Binder design against an ACT domain-containing protein

The target is an ACT domain-containing protein from Moraxella sp. VT-16-12.

Target sequence: MMPISDLPTLISSMNPVLNDGVYYFATLTKNIPPTDIIASIYEQEGLSVVISEQTAKQHNLATQFKSAWITLNAHSDLSAIGLTATFAKALSDVGISCNVVAGNHHDHIFVPFDKKELAIQTLLALQQSANSSKHLV

Starting binder sequence: SVRLEVENLRRMIEAARRGNPGRLSKEDEAVLRRLEAAIERAAGEPELEVPREDFAHLGRILAAGAQ

Computed backbone of the complex, before any changes:
């Protein structure tokens, strides 16, 4: 069991990874294989999903928010305080919409596809900043 | 060193300044000015390399503005 870490340690171990491909948000209007659904949450309007572009085209689904998928490859700490606020604000400050999905093992971030490189570079700068602070203590 | 797109570096510097009005130290200003000068020296190239320590310092300024 990993100990609960302080915020600099959480940031320094984010290990953001840009996944290949294009992803979309949609409300599911027909059954599709569960393995084609990246993430889902039930809402009053129906089942909201994140799906790949291939899945959306194969099933002719109406979609919104063309996005890139970034995974924080370090293990998720659902009790952590401040990590989400820190990276979401930093992305906001560079003009990037940040859509977070907390997994049981990793946090995931969906950003506008055309800003994927700025997003990953911003997260890497944050990670590097915490490494320096950790060494100074 | 870190390799990144010039336009992305420019946006990160702008965010760092906007997020810390009146709160940048002399060291912060020196790093940002050094990075801005590197952009000017790139002379229209799409990418540049910057020292890792400057990139990390930029990250610290961005993190401070996120508070």
């Amino acid at each position: 069991m990993m100990p609960i870490s302080d915020l600099p340690t959480l940031i320094s171990s984010m290990n953001p990874v840009l996944n290949d491909g294009v992803y979309y948000f949609a409300t599911l209007t027909k059954n599709i294989p569960p393995t084609d659904i990246i993430a889902s949450i039930y809402e009053q309007e129906g089942l909201s999903v994140v799906i790949s572009e291939q899945t959306a085209k194969q099933h002719n689904l109406a979609t919104q928010f063309k996005s890139a998928w970034i995974t924080l490859n370090a293990h998720s700490d659902l009790s952590a305080i401040g990590l989400t606020a820190t990276f979401a604000k930093a992305l906001s400050d560079v003009g990037i919409s940040c859509n977070v999905v907390a997994g049981n093992h990793h946090d995931h971030i969906f950003v506008p596809f055309d800003k994927k490189e700025l997003a990953i570079q911003t997260l890497l700068a944050l990670q590097q900043s915490a490494n320096s602070s950790k060494h100074l203590v | 060193s870190v390799r990144l797109e010039v336009e992305n570096l420019r946006r990160m510097i702008e965010a760092a300044r906007r997020g810390n009005p009146g709160r940048l130290s002399k060291e912060d200003e020196a790093v940002l000015r050094r990075l801005e000068a590197a952009i000017e020296r790139a002379a229209g190239e799409p990418e540049l390399e910057v020292p890792r320590e400057d990139f990390a310092h930029l990250g610290r300024i961005l993190a401070a503005g996120a508070q």

All structures and binding effects described here come from computation, not from measurement.

The first step is R52K, in the binder's third helix, where the arginine only grazes target Q128. Predicted binding is essentially unchanged. The lysine makes no lasting contact with the target, and so marginal a contact probably offered little to lose. The starting design remains the current lead.

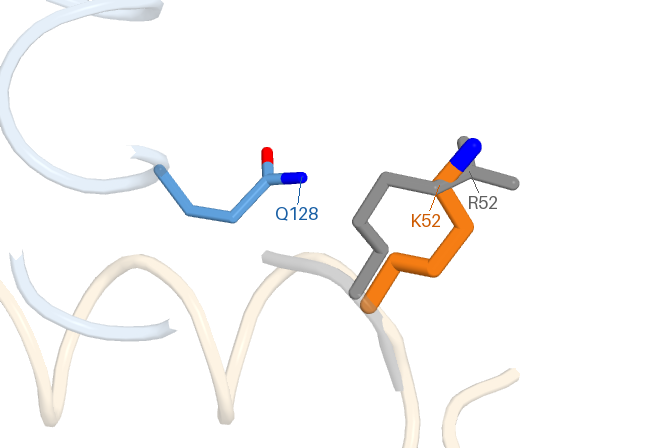
R52K beside target Q128, with the old side chain in gray, the new one in orange and target residues in blue. The close-ups each come from a single predicted structure, whose polar contacts are dashed; some don't hold up in repeat predictions, and the text doesn't count them.

In the same helix, A56G removes a methyl group that rests against target Q128. The mutation has little effect on predicted binding and is not kept. Glycine just brushes target A125, Q128 and S129. Binder R52 now leans on Q128, while binder G65 loses its backbone hydrogen bond to target K89, so gains and losses may roughly cancel.

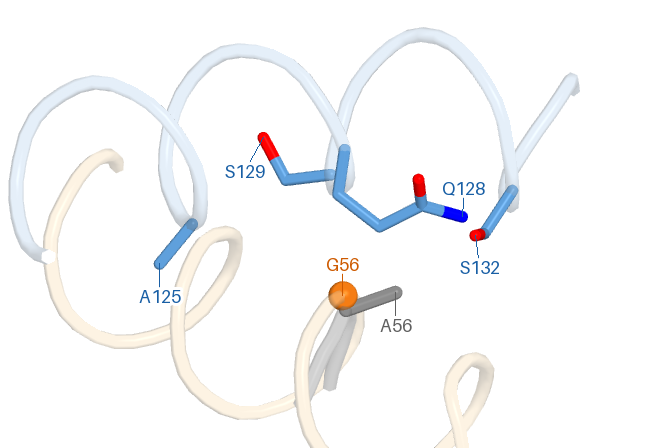
A56G with target A125, Q128, S129 and S132.

A63F replaces a third-helix alanine that lightly touches target L126 and S129. This is predicted to destabilize the complex, and the mutation is dropped. The phenylalanine reaches target A90, A125 and L126, but the binder shifts: its M12 leaves target L118, and its A15 leaves target D93 and V94. The rigid ring seems to find room only at the expense of the first helix's contacts.

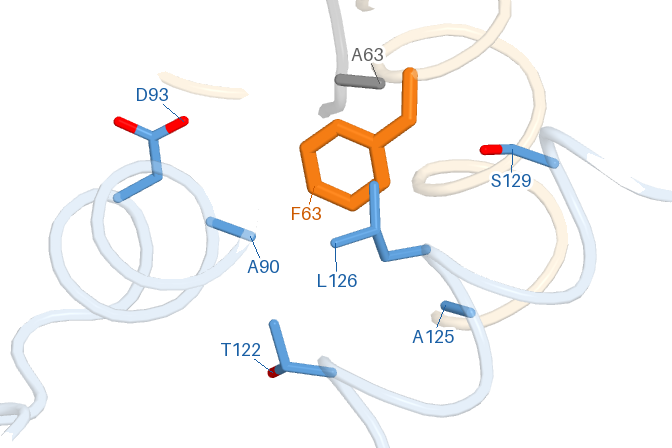
A63F among target A90, D93, T122, A125, L126 and S129.

The next step, V6P, alters a first-helix valine that has no persistent contact with the target. Predicted binding is improved, and this variant becomes the current lead. The proline also stays clear of the target, so contacts do not explain the gain. Proline often suits the start of a helix and may steady the binder's own fold.

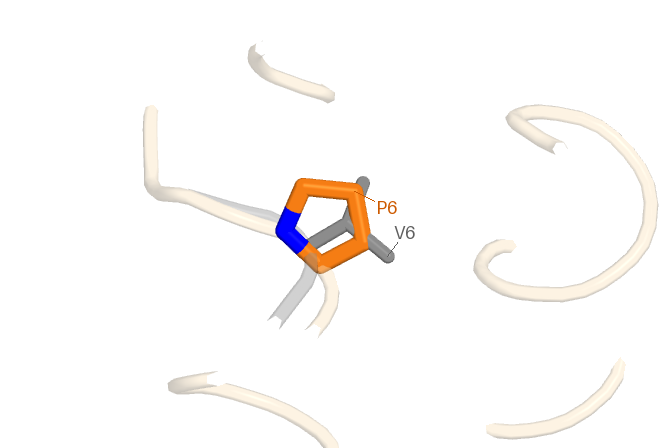
V6P, with no target residue near enough to be drawn.

F55A trims a third-helix phenylalanine that lies against target L124, A125 and Q128. The mutation is predicted to destabilize the complex severely and is discarded. The variant cannot be placed on the target with confidence. The ring probably anchors the binder by covering a largely nonpolar stretch of target helix that a methyl group cannot span.

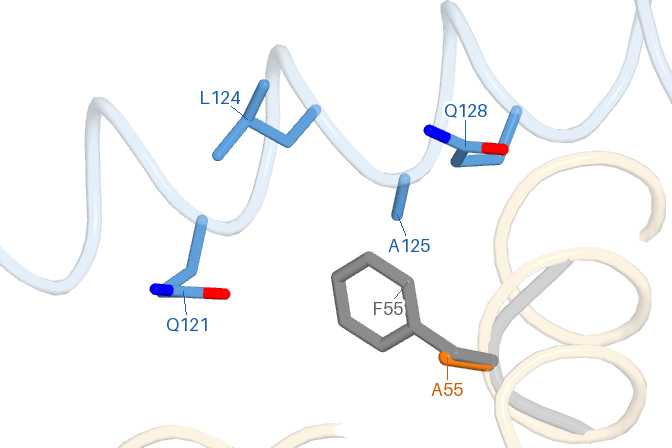
F55A laid onto the earlier design's pose, with target Q121, L124, A125 and Q128.

R3E reverses a charge in the binder's first strand, where the arginine skims target Q121. Predicted binding stays about level, and the current lead stands. Glutamate touches Q121 just as faintly, suggesting that the sign of the charge matters little here.

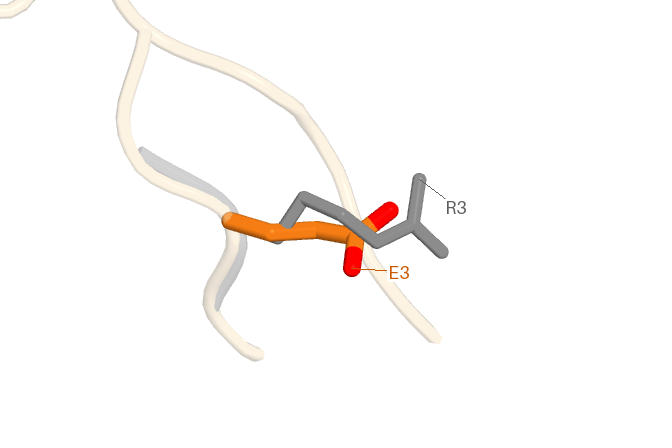
R3E, with no target residue within drawing range.

A56G is now tried in the V6P background, again removing the methyl group that meets target Q128. There is no appreciable change in predicted binding, and alanine stays. As before, glycine grazes target A125, Q128 and S129 while binder R52 settles against Q128. The methyl group appears to be dispensable.

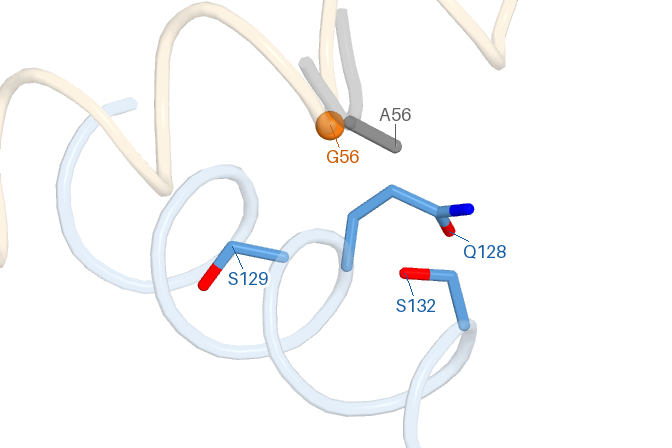
A56G near target Q128, S129 and S132.

G59V adds a branched side chain to the third helix, where glycine makes only glancing contact with target A125, L126 and S129. Predicted binding is reduced, so glycine is retained. Valine presses on A125 and L126, and the binder moves. Its L4 trades target Q121 for L118, its N8 and R11 lose target L118, and N8 instead meets target V94 and hydrogen-bonds to that residue's backbone. The helices probably lie too close here to admit valine without rearranging.

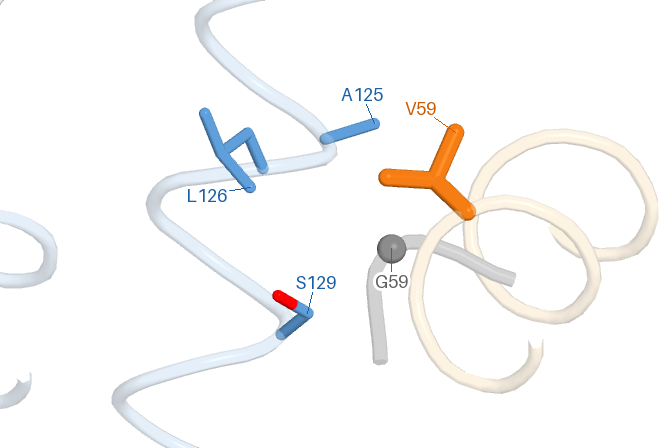
G59V facing target A125, L126 and S129.

In the first helix, M12I exchanges a methionine that nestles against target L118 and Q121. The complex is predicted to be about as stable as before, and the mutation is not adopted. Isoleucine keeps both partners, and binder L62 picks up target A90. An aliphatic side chain of similar size seems able to do the same job.

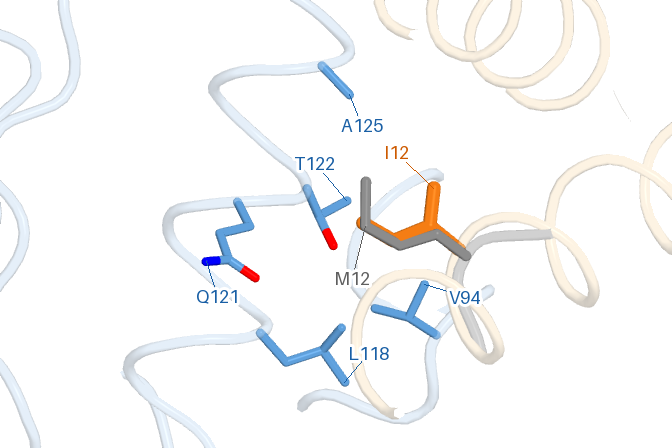
M12I with target V94, L118, Q121, T122 and A125.

A66M lengthens a residue near the binder's C-terminus, where alanine sits against target K89 and A90. The mutation is predicted to destabilize the complex and is set aside. Methionine keeps K89 and extends to target A85 and T86 but gives up A90. A flexible chain lying along the surface may be worth less than the close fit of a small one.

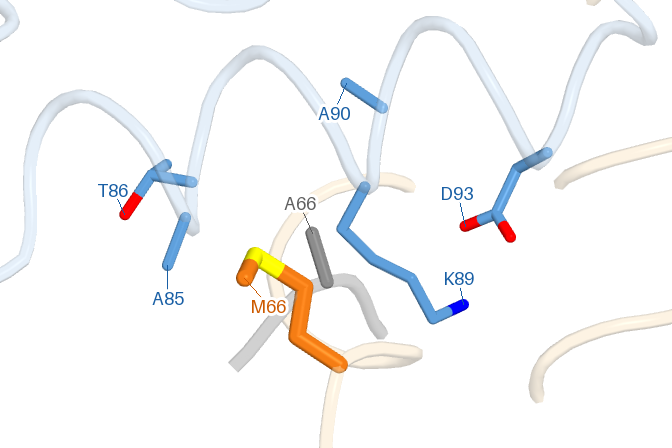
A66M alongside target A85, T86, K89, A90 and D93.

N8Y puts an aromatic ring in the first helix, in place of an asparagine that contacts target L118. Predicted binding is sharply reduced, and the current lead holds. Tyrosine lies against target E117 and L118, but binder M12 loses its own contact with L118. The ring may crowd its neighbor away from this leucine, although that alone may not account for so large a drop.

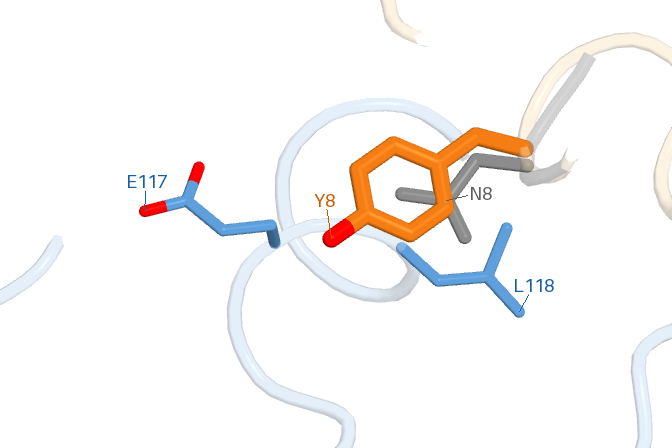
N8Y next to target E117 and L118.

R3P returns to the strand arginine that faintly touches target Q121. This mutation is predicted to stabilize the complex, and it joins V6P in the current lead. Proline makes the same slight contact, while far along the chain binder A66 gains target T86. Since glutamate made no difference here, removing the positive charge is an unlikely explanation. A stiffer backbone is plausible, but the local contacts offer no clear answer.

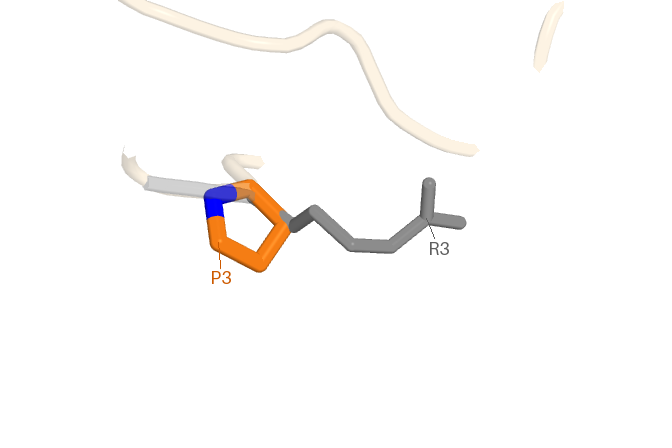
R3P, with no target residue close enough to appear.

A66H replaces the third-helix alanine that now touches target T86, K89 and A90. Predicted binding is reduced, and the mutation is not carried forward. Histidine retains only a light touch on K89. Together with the methionine result, this suggests that larger side chains cannot sit as snugly against this target helix.

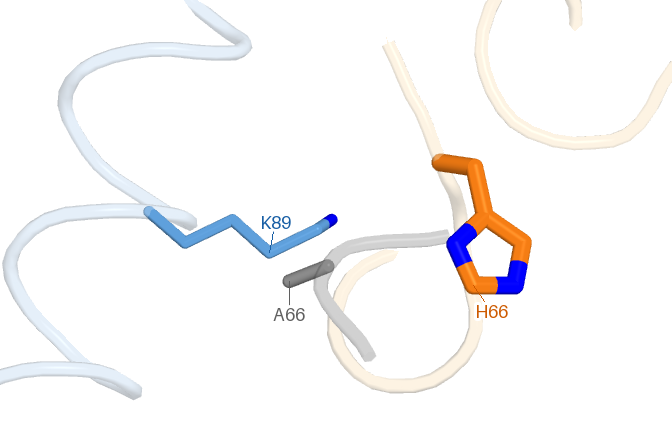
A66H near target K89, with the old binder laid onto the new pose.

F55W enlarges the binder ring that covers target L124, A125 and Q128. The complex is predicted to be less stable, so phenylalanine stays. Tryptophan keeps A125 and Q128 but swaps L124 for target Q121, while binder M12 loses Q121 and binder A56 loses Q128. Alanine appears too small for this site, and tryptophan large enough to displace its neighbors.

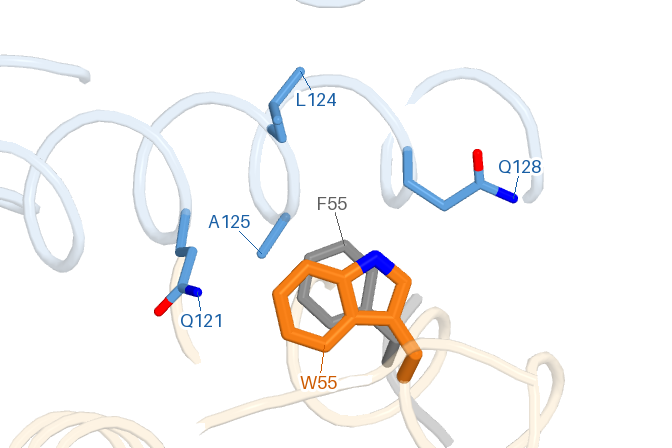
F55W with target Q121, L124, A125 and Q128.

A15N introduces a polar amide in the first helix, where alanine fits against target D93 and V94. Predicted binding is greatly reduced, and the variant is abandoned. No reliable bound arrangement emerges, so its contacts are unknown. Asparagine may be too large and polar for a tight spot beside a valine, and it also favors helices less than alanine does.

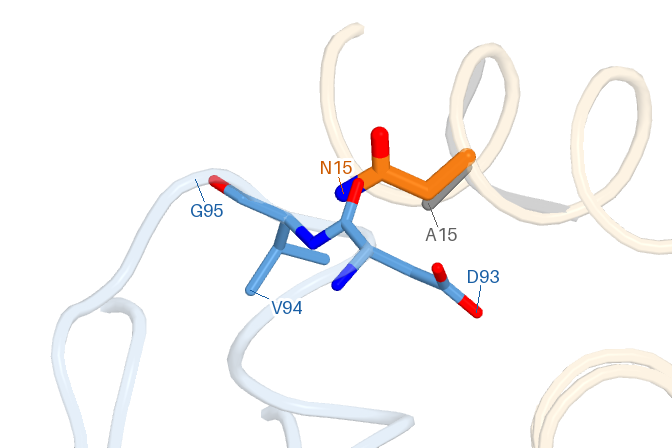
A15N laid onto the earlier design's pose, near target D93, V94 and G95.

A56Y places a large ring at the binder alanine adjoining target Q128. The mutation is predicted to destabilize the complex and is left out. Tyrosine still contacts Q128, but binder F55 no longer does, and binder A66 loses target T86. Given that glycine is tolerated, the problem is probably bulk that competes with F55.

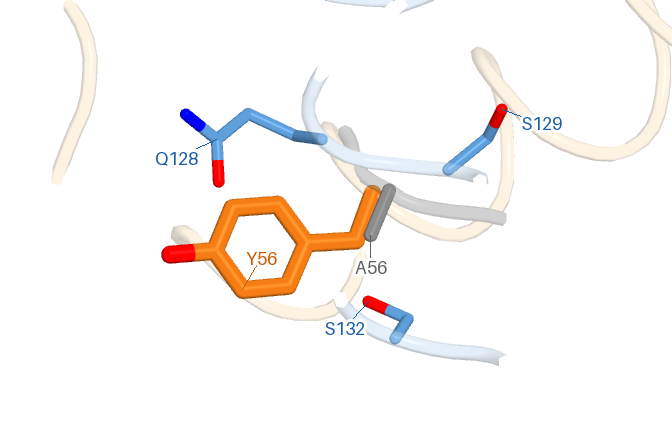
A56Y beside target Q128, S129 and S132.

A63L revisits the third-helix alanine that just reaches target L126 and S129. Predicted binding is greatly improved, and the mutation joins R3P and V6P in the current lead. Leucine packs against target I11 and L126, at the cost only of the contact between binder A66 and target T86. It likely fills a hydrophobic space that alanine leaves open, and unlike phenylalanine it does so without shifting the binder.

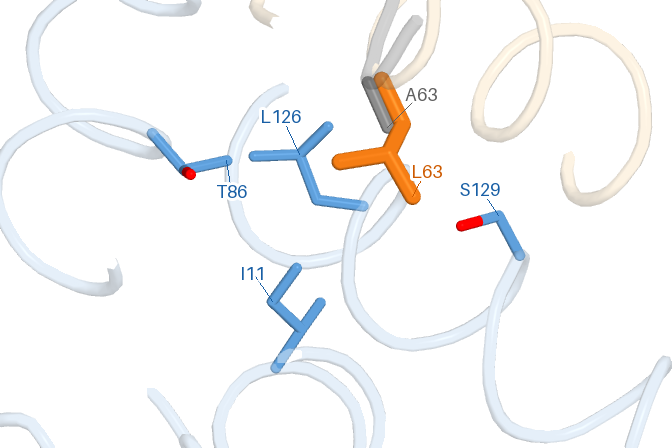
A63L among target I11, T86, L126 and S129.

M12Y substitutes a ring for the first-helix methionine lying against target L118 and Q121. This is predicted to destabilize the complex strongly, and methionine is kept. The variant has no dependable placement on the target. Because isoleucine is accepted here, the size, rigidity or hydroxyl group of tyrosine is the likely obstacle.

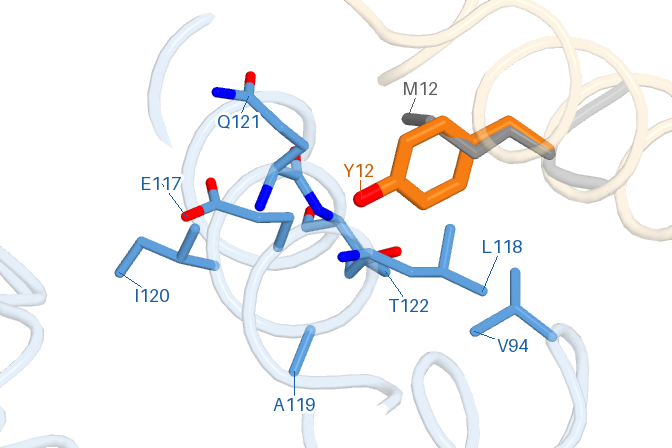
M12Y laid onto the earlier design's pose, with target V94 and E117 through T122.

The best design overall carries R3P, V6P and A63L. Its predicted binding is much improved over the start, and its interface is modelled with confidence.

Final binder sequence: SVPLEPENLRRMIEAARRGNPGRLSKEDEAVLRRLEAAIERAAGEPELEVPREDFAHLGRILLAGAQ

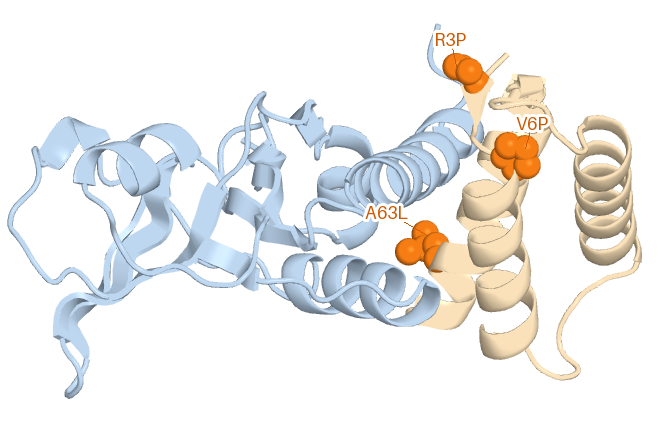
The whole final complex, with the target in pale blue, the binder in pale orange and side chains that differ from the start as orange spheres.

Against this target, the predictions favor closely fitted nonpolar side chains on the binder's first and third helices. The third needs phenylalanine at 55, over target L124, A125 and Q128, and leucine at 63, against target I11 and L126. Around them the predictions prefer small residues: alanine or glycine at 56, glycine at 59 and alanine at 66. The first helix does best with methionine or isoleucine at 12, against target L118 and Q121, alanine at 15, against target D93 and V94, and asparagine rather than tyrosine at 8. Prolines at 3 and 6 are favored, perhaps through the binder's own fold.

The final model also holds hydrogen bonds from binder R18 to the backbone of target D93, binder R60 to target S132, and the backbone of binder G65 to target K89. Binder L4 rests on target Q121, and binder R11 rests on target L118 while lying near the like charge of target K115. None of these binder positions has been varied, so their contributions remain uncertain.

The main things to avoid are stripping the ring from binder position 55 and adding bulk where the fit is already close. Predicted binding falls with larger side chains at binder positions 8, 12, 15, 55, 56, 59 and 66, and with phenylalanine at 63, often because a new contact comes at the expense of existing ones.